The target was (S)-2-hydroxy-acid oxidase from Sphingopyxis macrogoltabida.

Target sequence: MKGRPPSWNPFAGLYPHTWTEVIEFGSKGRLGMPAAVRRRLTWFESATAQGLLATLEPNGRAKLDAWEDHGNEVVQLVRKAIDAASSGKSDMALAALDRYLHISVEDNGRLVAPSNMVSHLDPTGTGKARVVVRDDELWLWSEIKWEAERKDRLALLHRQ

Starting nanobody, numbered sequentially along the chain: QVQLQESGGGLVQAGGSLRLSCTASGRTDRVISTGWFRQAPGKDREFVAAIFWFDIAIDNAGSVKGRFTISRDNAKNTVYLQMNSLKPEDTAVYYCAAGHVSLIINPDDYDYWGQGTQVTVSS

In silico complex, binder last:
Amino acid sequence: MKGRPPSWNPFAGLYPHTWTEVIEFGSKGRLGMPAAVRRRLTWFESATAQGLLATLEPNGRAKLDAWEDHGNEVVQLVRKAIDAASSGKSDMALAALDRYLHISVEDNGRLVAPSNMVSHLDPTGTGKARVVVRDDELWLWSEIKWEAERKDRLALLHRQ
Amino acid sequence: QVQLQESGGGLVQAGGSLRLSCTASGRTDRVISTGWFRQAPGKDREFVAAIFWFDIAIDNAGSVKGRFTISRDNAKNTVYLQMNSLKPEDTAVYYCAAGHVSLIINPDDYDYWGQGTQVTVSS
């Protein structure tokens, strides 16, 4: 902290430091991370050299981490899955490939989302995804799933 | 910003072997995946094998498992495809490809492509 917090905010405890915005897929799955997103992550700029770990999660979500933090564990998990599949079919290895992705970051800061990640985040082909930053974590959501869950939360609030 | 050059193709009798090479030059420091694809006349491009990071490899178990081995020599910036027990059905143009994402098998996810090398397996 370069001094006291930059503003008097009586809602700080009620609205956790969540940043969200819609982003669009570029050609070949490129995603430009907005400056507002990058500034809110303590780790993002230092991660560009080794890339990111994308973990595909249920309900159209993907968590992005610095590859440095978990990459070696992912590589060993993928190796074990491939070794197990070698006694039968490679389907188990392919299933492991679908969940964990090492993606590089281009010199201009764009992420490379392969086709299975794009299909996961944008199953209806809108060309859009939702970025969510909270607690120094970076998530991508399907925009349709994000909006559906927001509507459900609002419906619960109105039942009072 | 990555150039790929294949070599090692040719004519071989069924049951024989060939080793294909793919040498990369340019900005190779952010290449995470290197793969081999093939295309027979009248058919779509088919995934053959890929190597990720240094030594994690997968292949197309439905067509080539047990017969083809992908490997890497980092000092030479070269990826090899050792093809054994070749069959006439393996006749195709073989393409090397490189990409910025691990664990990709879809040709649309690869960014850089060589010009291809012909492999012909006679019966």

All structures and binding effects described here were computed rather than measured.

The first variant put tyrosine in place of Leu103 in the binder's CDR3, and predicted binding went up sharply. Leucine had rested against target Val78 and Leu97, whereas tyrosine lay against Leu94 and Leu97. Binder Phe52 also gained contact with target Leu97 and binder Trp53 with target Val74, while binder Ile104 left target Pro114. The larger ring may have helped the loops settle on this hydrophobic surface. This became the working design.

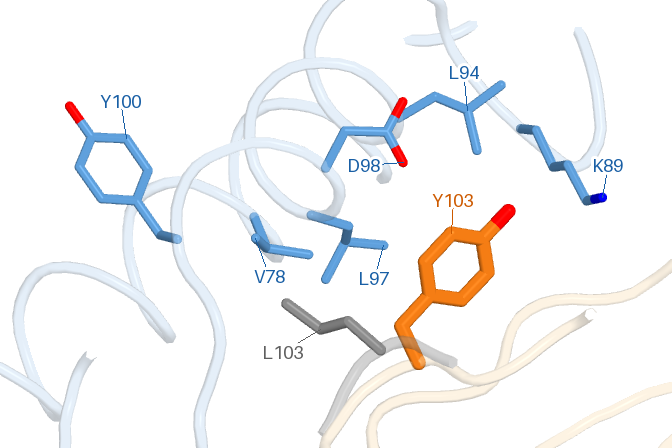
Tyrosine (orange) in place of binder Leu103 (gray), with target residues including Val78, Leu94 and Leu97 in blue. Each close-up shows one of several predicted models, with close polar atoms joined by dashes; the text follows the consensus of the predictions, so the two can differ.

With tyrosine in place of His100 in CDR3, the predicted outcome was better engagement of the target. Both residues hydrogen-bonded through their backbone to target Ser104 and packed against Ser104 and Val112, so the contacts did not explain the gain. The substitution was carried forward.

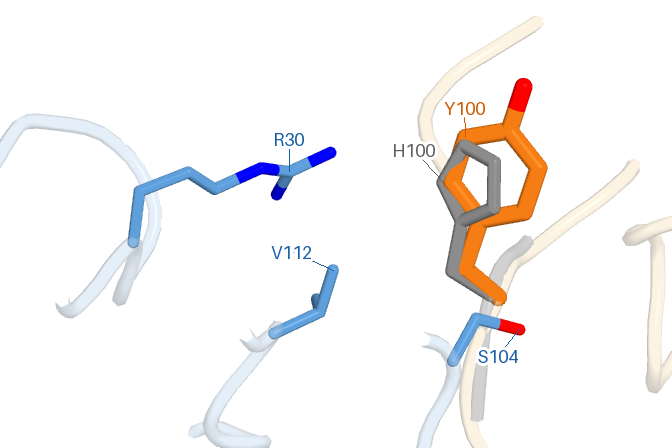
Tyrosine in place of binder His100, beside target Arg30, Ser104 and Val112.

Glutamine in place of Arg30 in CDR1, together with tyrosine in place of Asp109 in CDR3, amounted to a large predicted setback. The arginine had formed a salt bridge with target Asp107 and hydrogen bonds with Ser104 and Val105. The aspartate had touched target Pro114 and hydrogen-bonded to Ser115. The variant had no reliable pose, perhaps because two polar anchors changed at once, and neither substitution was kept.

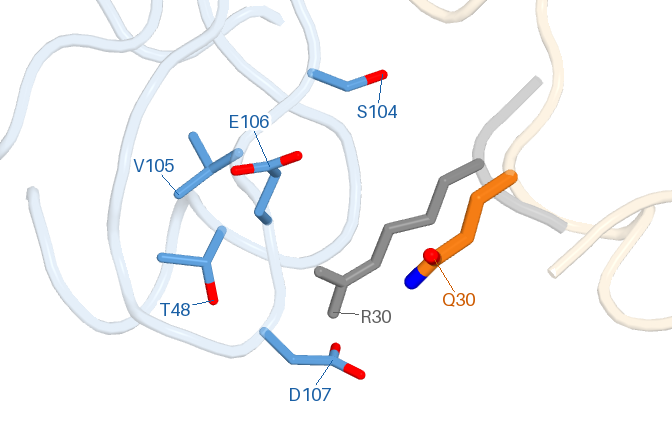
Glutamine in place of binder Arg30, overlaid on the earlier pose near target Ser104, Val105 and Asp107.

Once tyrosine stood in place of Val101 in CDR3, the binder was expected to grip far more loosely than the working design. Valine had fitted among target Ile103, Val112 and Pro114. Tyrosine lost Val112, and other packing shifted, with binder Ile58 leaving target Ile82. The site probably suited a compact hydrophobic side chain, and valine stayed.

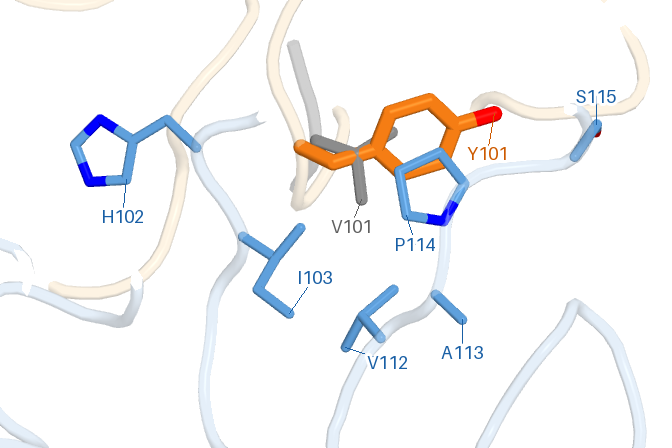
Tyrosine in place of binder Val101, with target Ile103, Val112 and Pro114.

Threonine in place of binder Arg30, with arginine in place of binder Tyr103, appeared highly detrimental to predicted binding. In the working design's model, Tyr103 by then lay against target Leu101, Pro114 and Asn116. No trustworthy pose emerged for the variant. Removing the charge facing target Asp107 or adding one at a partly nonpolar patch could each have contributed, and the pair was dropped.

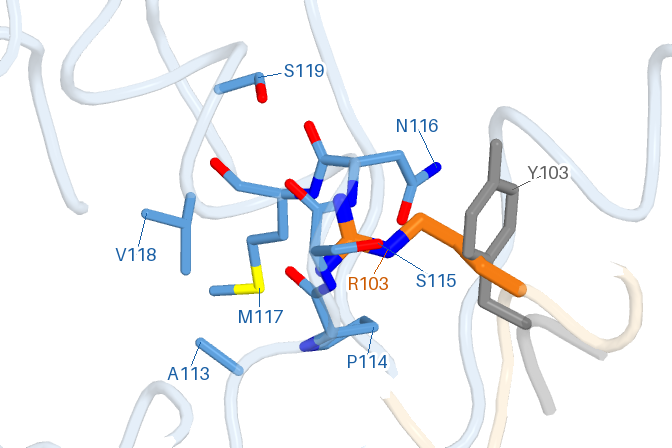
Arginine in place of binder Tyr103, overlaid on the earlier pose near target Pro114, Ser115 and Asn116.

Histidine in place of Tyr103 and asparagine in place of Asp109, both in CDR3, were together computed to be strongly affinity-reducing. Histidine offered target Leu101 and Pro114 a smaller, more polar ring, and asparagine removed the charge from the group bonding to target Ser115. The binder could not be placed with confidence, and the two effects could not be separated. The working design was unchanged.

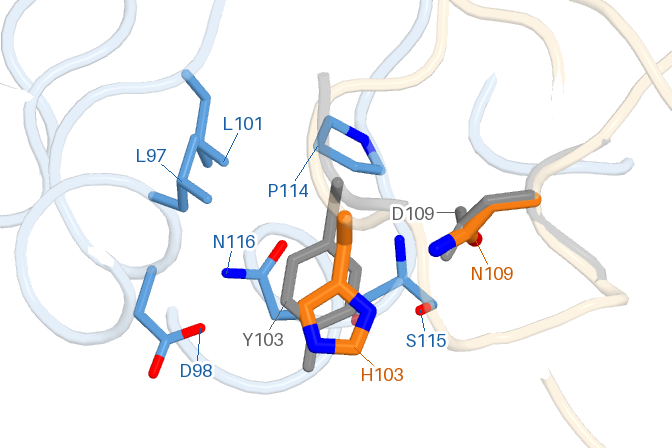
Histidine in place of binder Tyr103 and asparagine in place of Asp109, overlaid on the earlier pose near target Leu101, Pro114, Ser115 and Asn116.

For leucine in place of Ile32 in CDR1, the prediction was a steep fall in binding. Both side chains touched target His102, Ile103 and Ser104, but CDR2 rearranged. Binder Phe52 lost target Leu97 and binder Trp53 lost target Trp67 and Val74, while binder Phe54 picked up target Trp67 and Val75. Isoleucine's branching close to the backbone may have helped position the neighbouring loop, and it was retained.

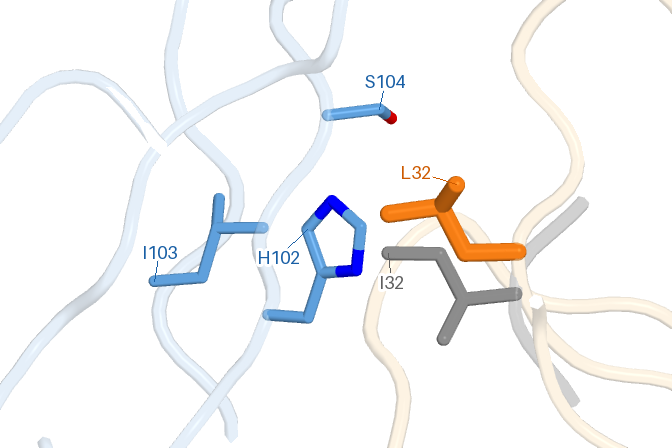
Leucine in place of binder Ile32, against target His102, Ile103 and Ser104.

The modelled outcome of methionine in place of Ile58 in CDR2 was essentially no change in engagement. Methionine kept the contact with target Ile82 and also reached Leu94 and Leu97, but binder Asp111 lost its salt bridge to target Lys28. That loss, or methionine's flexibility, may have offset the wider packing. Isoleucine stayed.

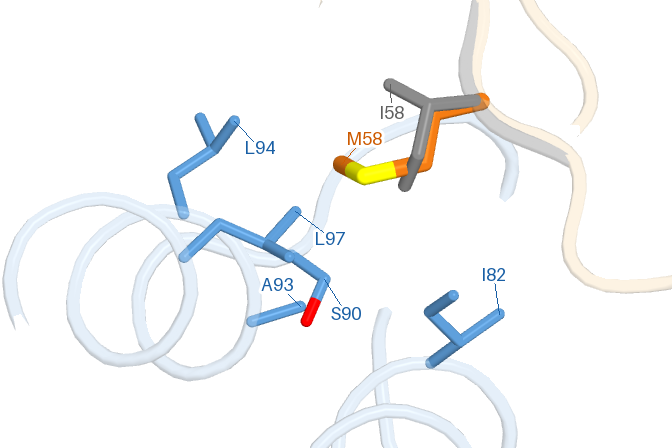
Methionine in place of binder Ile58, with target Ile82, Leu94 and Leu97.

Valine in place of Arg30 and threonine in place of Ile32, both in CDR1, added up to a major predicted setback. Valine could not pair with target Asp107 as arginine had, and threonine offered less nonpolar surface to target His102 and Ile103. Without a dependable pose, either explanation remained conjecture. Both substitutions were discarded.

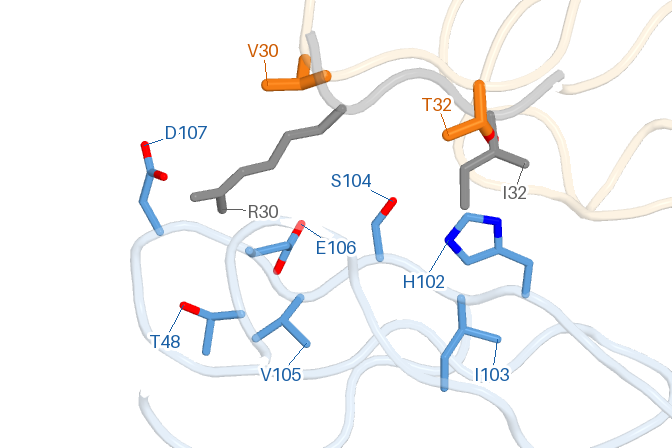
Valine in place of binder Arg30 and threonine in place of Ile32, overlaid on the earlier pose near target His102, Ile103 and Asp107.

With threonine in place of Ser102 in CDR3, the binder was expected to hold the target about as tightly as the working design did. Threonine reproduced serine's contacts with target His102, including the backbone pairing and the side-chain hydrogen bond to that residue's backbone. The shared hydroxyl probably explained the tolerance. Serine was kept.

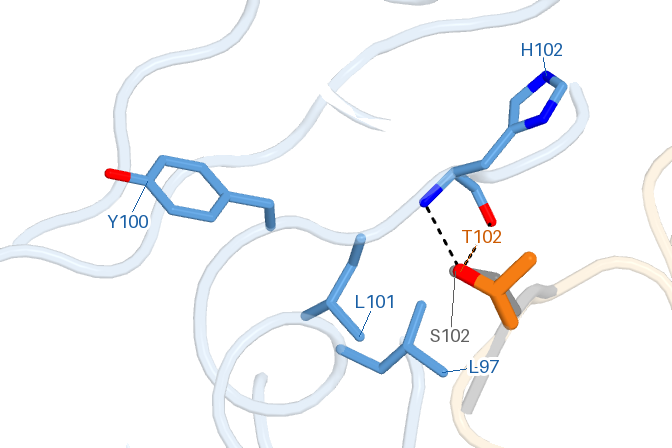
Threonine in place of binder Ser102, beside target Leu101 and His102.

Leucine in place of the same Ser102 appeared very damaging to computed binding. No convincing pose was found. Leucine had no hydroxyl to offer the backbone of target His102, and its bulk may have crowded the closely paired chains. Serine again remained.

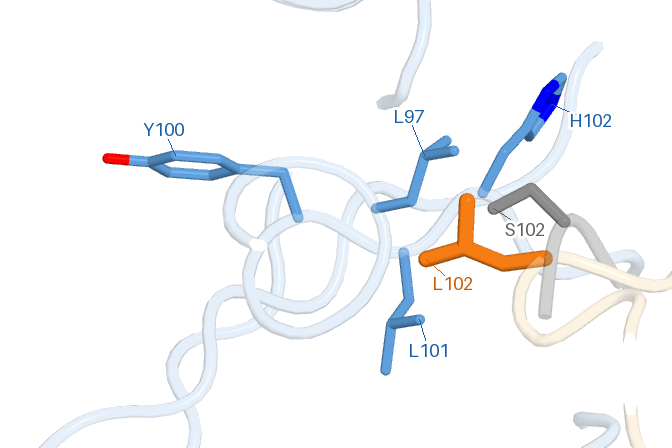
Leucine in place of binder Ser102, overlaid on the earlier pose near target Leu97, Tyr100, Leu101 and His102.

Threonine in place of Asp109 in CDR3 was predicted to reduce affinity greatly. It still touched target Pro114 but lost aspartate's hydrogen bonds to the backbone and side chain of Ser115. A hydrogen bond from binder Tyr100 to target Ser104 also disappeared, as did the salt bridge from binder Asp111 to target Lys28. The carboxylate seemed to steady this part of the loop, and aspartate was retained.

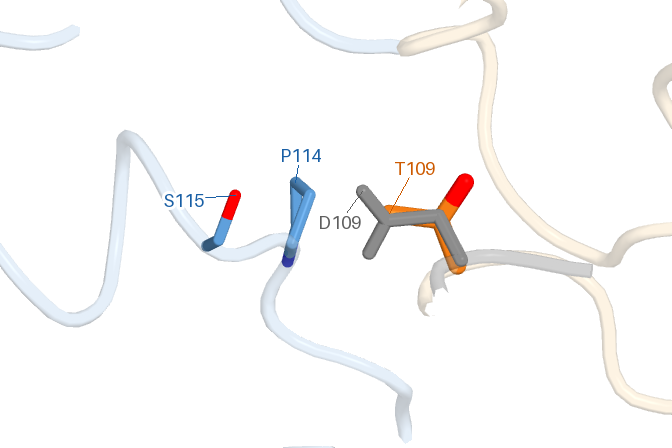
Threonine in place of binder Asp109, with target Pro114 and Ser115.

For tyrosine in place of Arg30 in CDR1, predicted binding was far down. The variant's pose was too uncertain to yield contacts, but a neutral ring could not have replaced the salt bridge to target Asp107. As a single substitution, it suggested that this position needed a positive charge, a long flexible chain or both. It was not adopted.

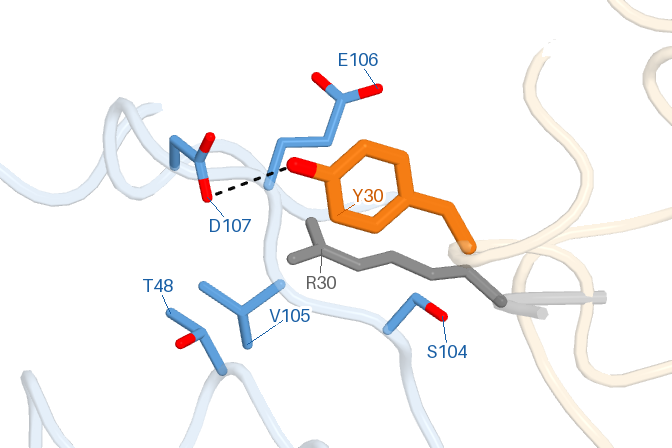
Tyrosine in place of binder Arg30, near target Thr48, Val105 and Asp107.

The computed outcome of lysine in place of Arg30 in CDR1, with serine in place of Trp53 in CDR2, was an improvement in engagement. Lysine preserved the links to target Ser104, Val105 and Asp107 and added a hydrogen bond to the backbone of Thr48. Tryptophan had packed against target Trp67, Val74, Val75, Val78 and Leu97 and hydrogen-bonded to His102, whereas serine only grazed His102.

Neighbouring residues seemed to compensate: binder Phe54 gained target Trp67 and Val75, and binder Ile56 gained target Val78, although binder Asp55 lost its salt bridge to target Arg79. Neither substitution was tried alone, so the credit could not be divided. Both entered the working design.

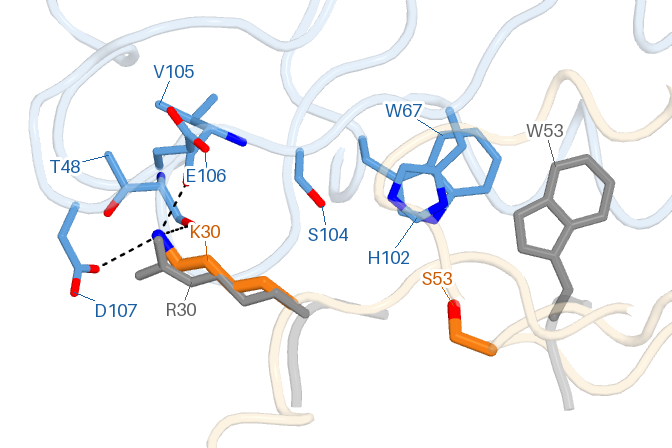
Lysine in place of binder Arg30 and serine in place of Trp53, with target Thr48, Trp67, His102 and Asp107.

Phenylalanine in place of Tyr103 in CDR3 came out as a predicted setback. The ring kept target Leu101 but exchanged Pro114 and Asn116 for Trp67 and Val78. Some contacts formed elsewhere, including a hydrogen bond from binder Ser53 to target His102. However, binder Arg27 and Lys30 lost their salt bridges to target Asp107, and binder Phe52 left target Leu97. Tyrosine's hydroxyl may have favored a ring position compatible with those CDR1 bridges, and tyrosine stayed.

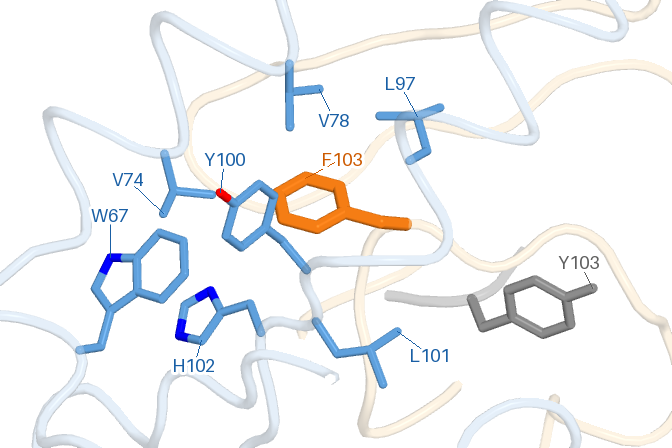
Phenylalanine in place of binder Tyr103, with the earlier binder overlaid on the new pose near target Trp67, Val78 and Leu101.

The best design overall carried Lys30, Ser53, Tyr100 and Tyr103. It had a confidently modelled interface and was predicted to bind far better than the starting nanobody.

Final sequence: QVQLQESGGGLVQAGGSLRLSCTASGRTDKVISTGWFRQAPGKDREFVAAIFSFDIAIDNAGSVKGRFTISRDNAKNTVYLQMNSLKPEDTAVYYCAAGYVSYIINPDDYDYWGQGTQVTVSS

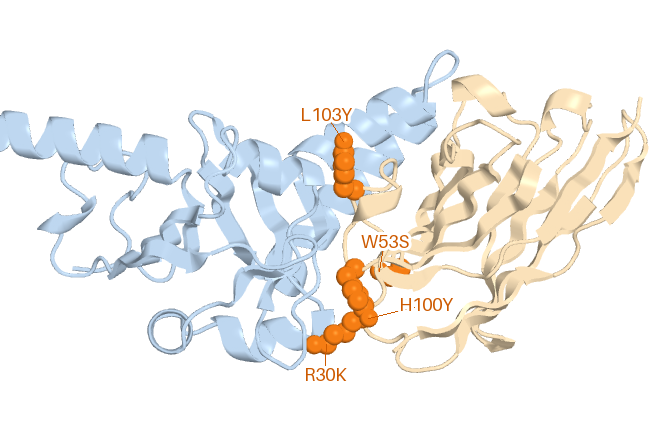
The whole final complex, with the target pale blue, the binder pale orange and the side chains that differ from the start as orange spheres.

The predictions favored a binder whose CDR3 backbone paired with target His102 and Ser104. In that loop they preferred tyrosine at 100 and 103, compact valine at 101, a small hydroxyl-bearing residue at 102, and aspartate at 109 to hold target Ser115. In CDR1 they favored lysine or arginine at 30, facing target Asp107, and isoleucine at 32. CDR2 covered the target's hydrophobic helical surface with Phe52, Phe54 and Ile56 and allowed more latitude, accepting methionine at 58 and, alongside Lys30, serine at 53. The changes to avoid in the binder, on these predictions, were neutral residues at 30, leucine at 32, bulky side chains at 101 or 102, and loss of the hydroxyl at 103 or the carboxylate at 109.